The starting design was a 94-residue minibinder that rested its second and third helices against a SPOR domain-containing protein from Bacteroidota.

Target sequence: MEIYASYSSDSEYYTIQVGFGTYQRAENLKSQVDVDFPGWNSKIVFDSPTYRVHVGKFKTKLEAERRFIEVRQKYPASLLLRPEKSLR

Starting binder: DGGESVVEELLEEAARFLADALADLAEEVRNNPFSEDELYDAEHEAYEEAWKLFQRLLRHAGEDDELYEKFESEMIAFMAALARIVDAAIAAKR

Co-folded model of the target and the binder:
């Protein structure tokens, strides 16, 4: 898999949404996620009017799916977020 | 009460939409040999449609924390149920 697709505008990766809510709930969730998945690169993303918590940045679908199984065991409402469109 | 009536109608419409989406996916999964990739695609598509409705509901909640939490609870429950359908279907293929 080519992780450095052309700089023509499409650089896509998978991530996992572990939850959402108000800013304070998202921050509390992110803190818990950082404890549960240390080093997985979590962040809070604003999508008016909610804040989403994402964890992980995966270049391949296979890795993303394996990690997602781990996340879903602790966060049953988590969702695997796919890039809008994958270009080879 | 007019504002409350609009929100209650939206909540009932959301509940019907979410329940129908779960039932439709569960039936499709029972009747079709979806691959794992297709199951995760279907999960994401169902989520995206429900998320649009959810964001509209949250805008109506405004600063009403109790109503916000009710809509949030409904969406969380939907996503957990969606996950159960998809995960069960994947497990059954093995």

The binder's W51, F54, M75, I76 and M79 gathered around F20, on one of the target's strands, while the binder's Y40 lay against a target helix. Salt bridges added to this packing: the binder's D37, D41 and E43 paired with the target's K61, R82 and R72, respectively, and its E69 and E72 with the target's R25. All structures and outcomes here were computed, not measured.

Each candidate was made by changing the best binder so far, called the reference, and was then compared with it.

The first candidate combined Y40M and D41L in helix 2. Y40 had leaned on the target's E65 and F68, and D41 had paired with its R82. The variant was expected to fall short of the reference in binding. Methionine kept the tyrosine's partners, but leucine only grazed R82. The lost charge pair may have mattered, as may the lost aromatic ring.

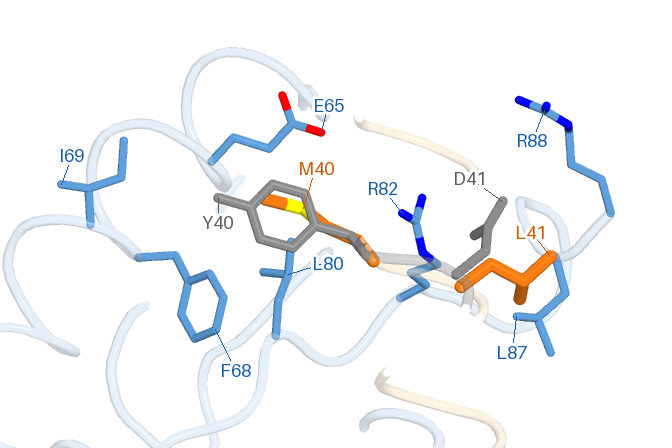
Y40M and D41L beside target E65, F68 and R82, with old side chains in gray, new ones in orange and target residues in blue. Here and below, any dashes link polar atoms that lie close in one sampled model; the discussion ignores those that don't recur across predictions.

E43L in helix 2 and E72I in helix 3 replaced glutamates that bridged to the target's R72 and R25, respectively. Predicted affinity was far lower than the reference's. The binder could not be placed reliably, so there were no new contacts to read. Neither hydrophobic side chain can balance an arginine's charge, which is a plausible cause.

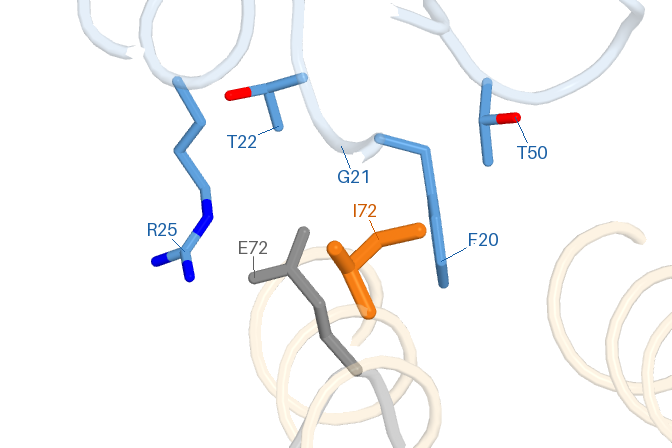
E72I near target F20, T22 and R25.

E43M came alone, altering the glutamate that paired with target R72 and lay against target L79. For modelled binding, it was highly detrimental. No dependable arrangement of the complex emerged. Methionine is long enough to offer similar packing, so the missing carboxylate was the likely problem.

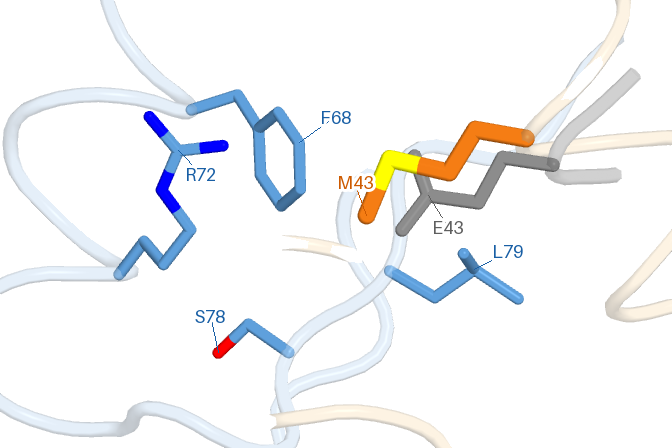
E43M among target F68, R72 and L79.

Next came R59I in helix 2 and A83D in helix 3, where the old residues touched the target's P49 and R72, respectively. Computed affinity stood far below that of the reference, and the binder's position was uncertain. An aspartate near an arginine might look attractive, but a charge in a tight space can be costly. This pair alone could not show which change was responsible.

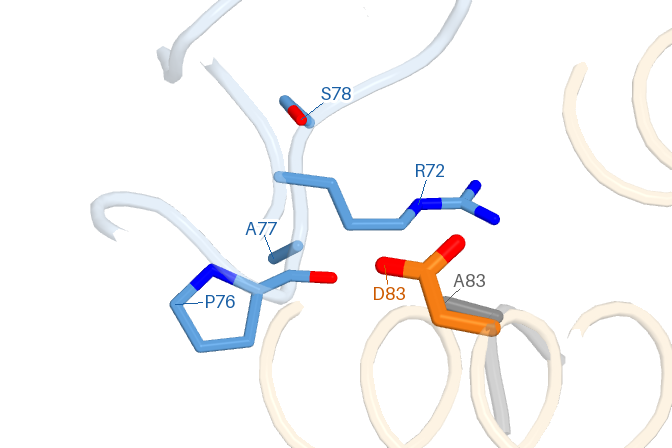
A83D near target R72, P76 and A77, with the variant laid onto the earlier design's pose.

R59I, beside target P49, was then paired with M79L, at a helix 3 methionine touching target F20 and A77. Little effect on affinity was expected. The isoleucine made no lasting contact, while the leucine still reached F20. Since R59I was tolerated here, A83D became the likelier cause of the previous result.

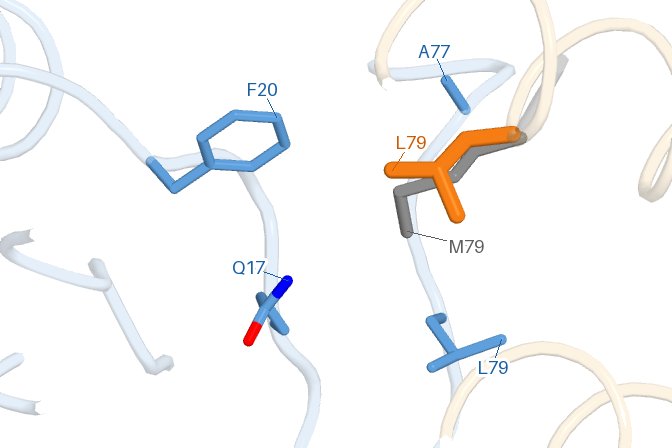
M79L with target Q17, F20, A77 and L79.

A80L enlarged a helix 3 alanine that had hardly reached P76 and A77 in a target loop. According to the model, it probably boosted affinity. Leucine settled against both loop residues, apparently filling spare room with nonpolar surface. Elsewhere, the binder's H44 gained packing against target R82 and a hydrogen bond to its backbone. A80L was carried forward in the new reference.

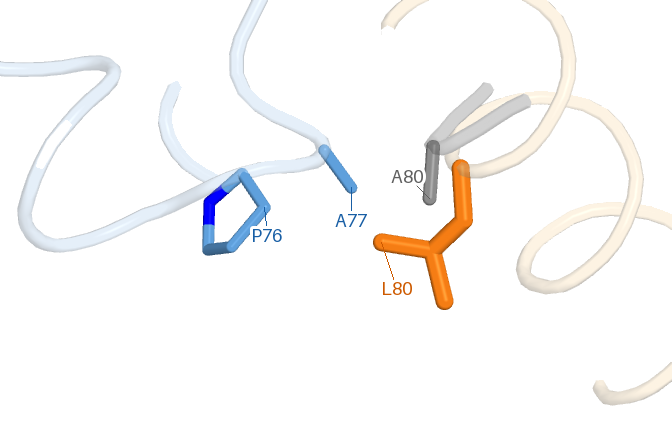
A80L next to target P76 and A77.

Y40T and E43R both altered helix 2. The tyrosine had been resting on target E65, F68 and L80, and the glutamate had engaged target R72 and L79. This candidate was expected to bind much more weakly than the reference. It had no trustworthy bound position. An arginine facing R72 would presumably be repelled, and threonine offers far less packing surface than tyrosine.

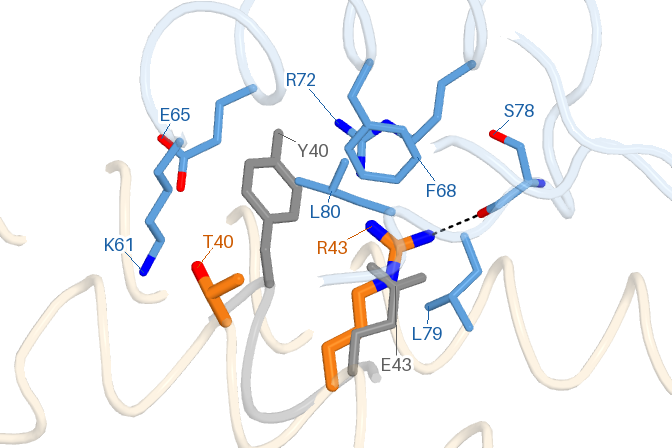
E43R and Y40T with target E65, F68, R72 and L79.

E43D shortened the acid paired with target R72, while Q55Y replaced a helix 2 glutamine that hydrogen-bonded to target D47 and the backbone of target S48. Against the reference, modelled affinity came out far lower, with no reliable placement of the binder. Position 43 may need glutamate's reach as well as its charge, although the bulky tyrosine could also have done the damage.

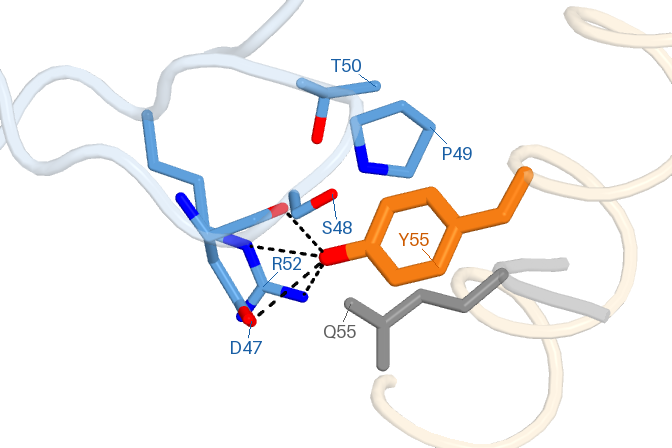
Q55Y beside target D47, S48 and P49.

F54E put an acid in place of a helix 2 ring that lay against target F20. The change was predicted to be severely detrimental to binding. The glutamate only brushed target T50, the binder shifted, and its H44 and Q55 lost hydrogen bonds, although its M79 picked up target L79. A charge seems poorly suited to the hydrophobic cluster around F20.

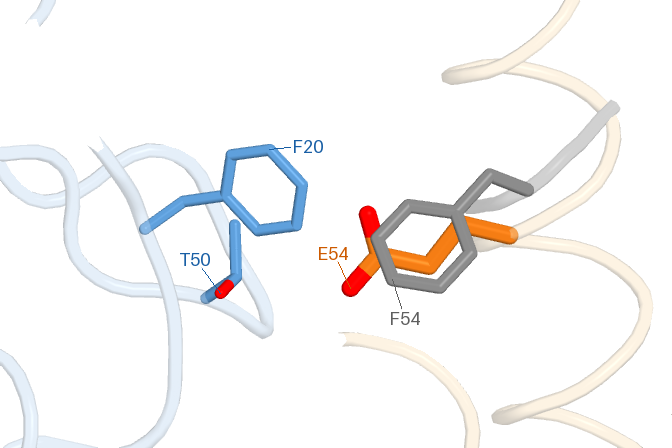
F54E with target F20 and T50.

D37S arrived with I76Q. In helix 2, D37 had bridged to target K61 and R82 while sitting near the negative charge of target E65; in helix 3, I76 had touched target F20. Predicted affinity stood above that of the reference. Serine hydrogen-bonded to K61 and E65, and glutamine kept the F20 packing while adding a hydrogen bond to that residue's backbone. The binder's D41 also gained a salt bridge to K61. Relief of repulsion, the new backbone bond or both may have helped, and both changes entered the reference.

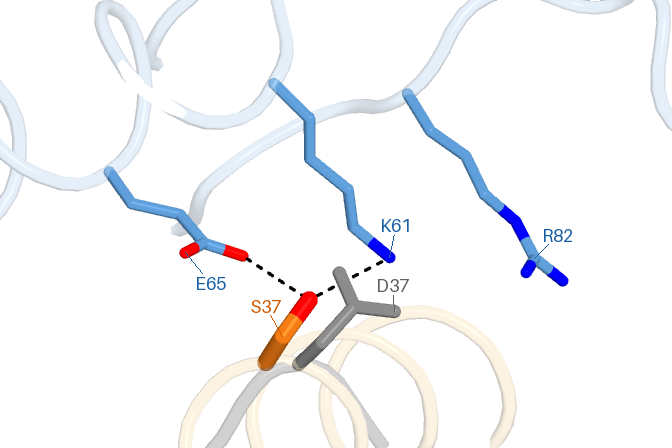
D37S among target K61, E65 and R82.

E45Q and R59K changed helix 2 residues that had formed a salt bridge with target R82 and a hydrogen bond to the backbone of target S48, respectively. The expected effect on affinity was negligible. Glutamine was left just skimming R82, and lysine did the same at target P49. The original interactions apparently contributed little, and the reference stayed as it was.

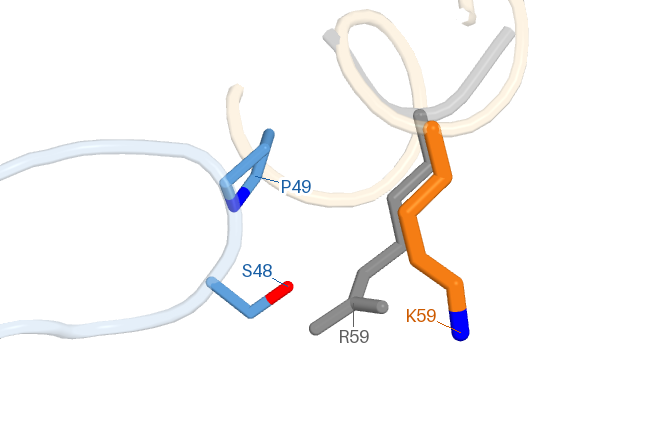
R59K near target S48 and P49.

Q76V and V86Q both fell in helix 3, where Q76 held target F20 through packing and a backbone hydrogen bond, and V86 had no consistent partner. The model indicated that the pair probably lowered affinity sharply. Valine still touched F20 but could not supply the hydrogen bond, and Q86 found no stable contact. The lost bond is a reasonable suspect, though a polar residue at 86 might also have disturbed the binder's own packing.

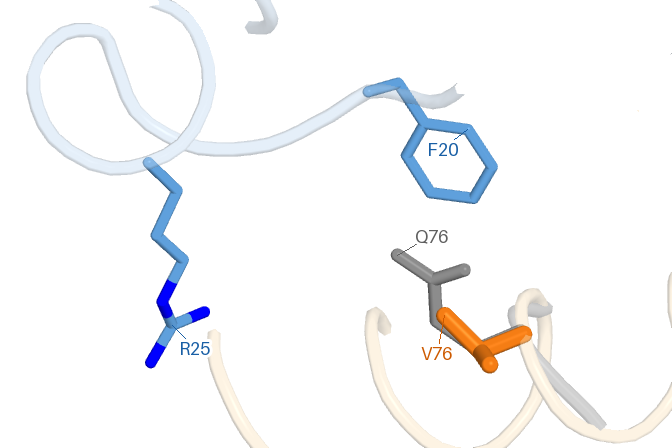
Q76V with target F20 and R25.

D41E lengthened the acid paired with target K61, and A83F enlarged the alanine against target R72. The candidate was expected to fall far short of the reference in binding. Glutamate kept the bridge and touched target R82, while phenylalanine lay on target A77 and L79. However, the binder's Q76 lost its hydrogen bond, and its Y40 and M79 lost some packing. Together with A83D, this hinted that position 83 has little room, though neither change was tested alone.

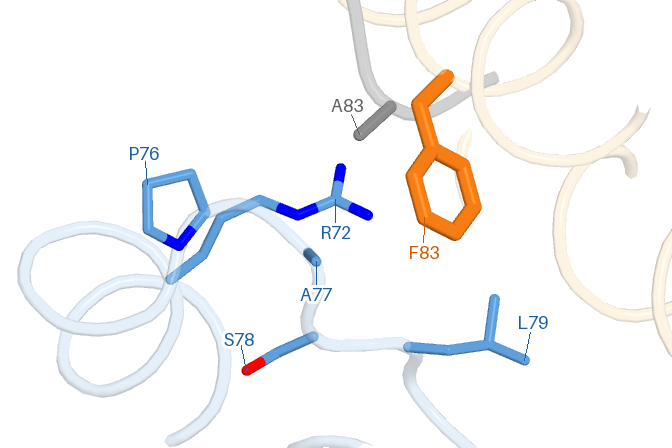
A83F among target R72, A77 and L79.

Y47F and M79A trimmed two side chains. Y47, in helix 2, had hydrogen-bonded to target Q17 and touched target L79, while M79 had contacted target F20 and L79. Computed affinity was higher than the reference's. Phenylalanine nestled against Q17, F20 and L79, alanine still met F20, and the binder's E48 gained a salt bridge to target R52. Removing the hydroxyl and the methionine's bulk may have let the ring fit closer to F20. Both changes were kept in the new reference.

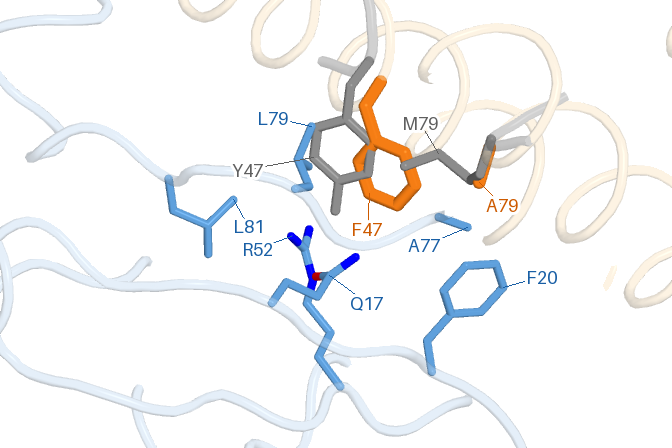
Y47F and M79A with target Q17, F20, R52 and L79.

E43I and E48I replaced the helix 2 glutamates paired with target R72 and R52. For predicted binding, this was strongly detrimental. I43 retained the packing against target L79, but both salt bridges vanished, and the binder's Y40, H44 and F47 lost contacts too. As with E43M, a nonpolar side chain at 43 appeared to be no substitute for glutamate, although E48I may have shared the blame.

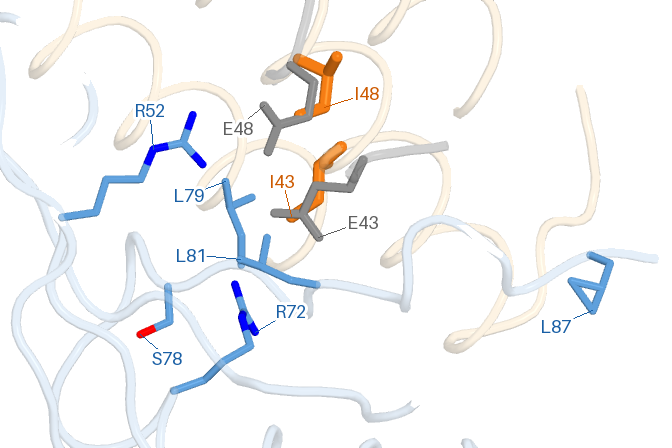
E43I and E48I near target R52, R72 and L79.

L58M changed a helix 2 leucine lying on target P49 and T50, and Y68H changed a helix 3 tyrosine that touched target T22 and hydrogen-bonded to T50. Modelled affinity stood about level with that of the reference, which was retained. Methionine kept P49, whereas histidine had no regular contact. The binder's F54 and Q55 formed new contacts with T50, perhaps making up the difference.

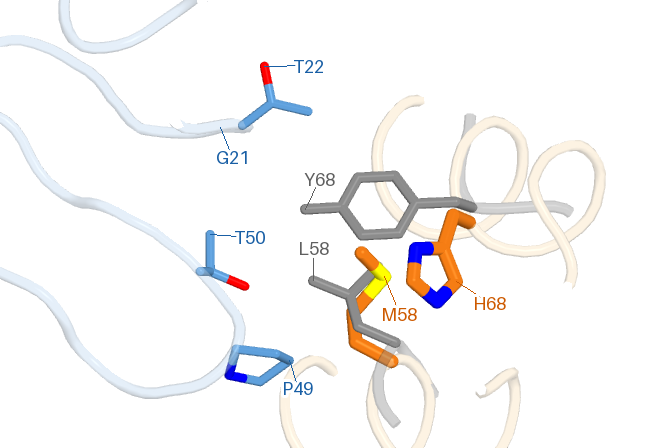
L58M and Y68H beside target T22, P49 and T50.

L80M exchanged the binder's leucine against target P76 and A77 for a more flexible side chain. No real effect on affinity was expected. Methionine covered the same residues, suggesting that either sizeable nonpolar group can fill this space. Leucine stayed in the reference.

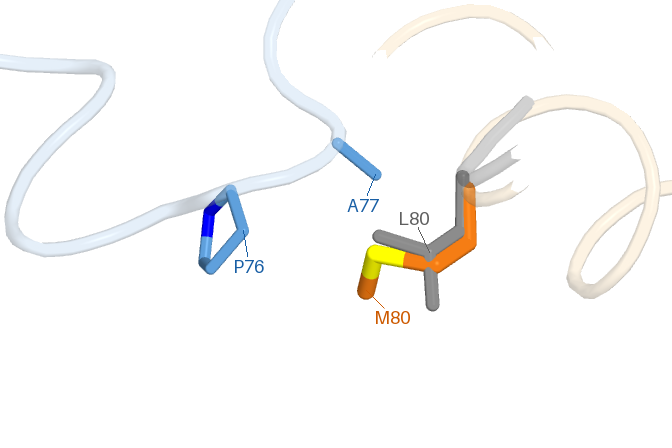
L80M next to target P76 and A77.

E69M replaced a helix 3 glutamate that bridged to target R25. By the model's estimate, it probably reduced affinity a great deal. Methionine found no lasting partner, and farther away the binder's S37 lost its bond to target K61 while its R59 let go of target S48 and P49. The salt bridge may therefore have helped to seat the whole binder.

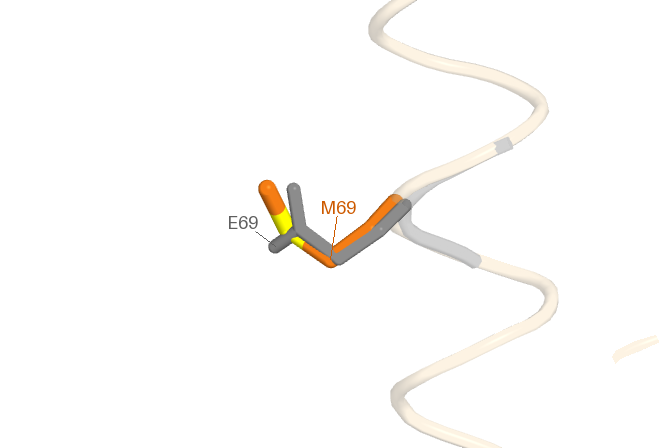
E69M, with the old binder laid onto the new pose and no target residue close enough to be drawn.

The best design overall was the one produced by Y47F and M79A, which also carried A80L, D37S and I76Q. It was predicted to bind far better than the starting design, and its interface was modelled with confidence.

Final binder: DGGESVVEELLEEAARFLADALADLAEEVRNNPFSESELYDAEHEAFEEAWKLFQRLLRHAGEDDELYEKFESEMQAFALALARIVDAAIAAKR

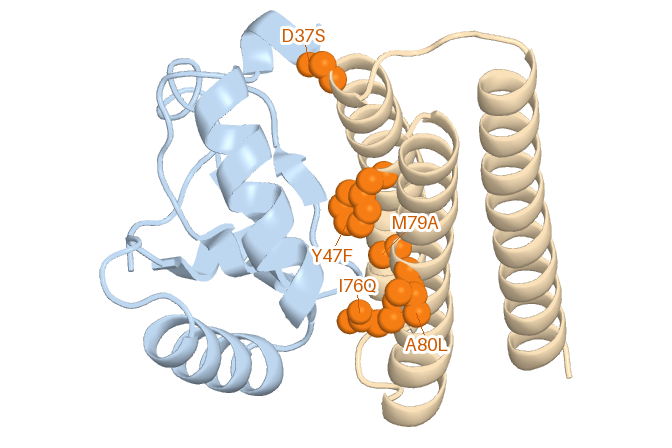
The whole final complex, with the target in pale blue, the binder in pale orange and side chains that differ from the start as orange spheres.

For this target, the predictions favor a largely hydrophobic cluster around its F20, built from the binder's aromatic F47, W51 and F54 together with M75 and a small residue at 79. They favor leucine or methionine at binder position 80, against the target's P76 and A77. Neutral hydrogen-bonding groups appear to suit two other binder sites: glutamine at 76, which reaches the F20 backbone, and serine at 37, beside the target's oppositely charged K61 and E65. The gains at 37 and 76, like those at 47 and 79, came in pairs, so their credit is shared.

Around that packing, the predictions favor keeping binder glutamates at 43 and 69, facing the target's R72 and R25. They argue against nonpolar replacements there and against an acid at 54. More tentatively, because the evidence came from combined changes, they favor retaining the binder's Y40, D41 and Q55 and avoiding bulk or charge at 83. Binder positions 45, 58, 59 and 68 accepted the changes tried with little predicted effect, and look like the places with the most freedom.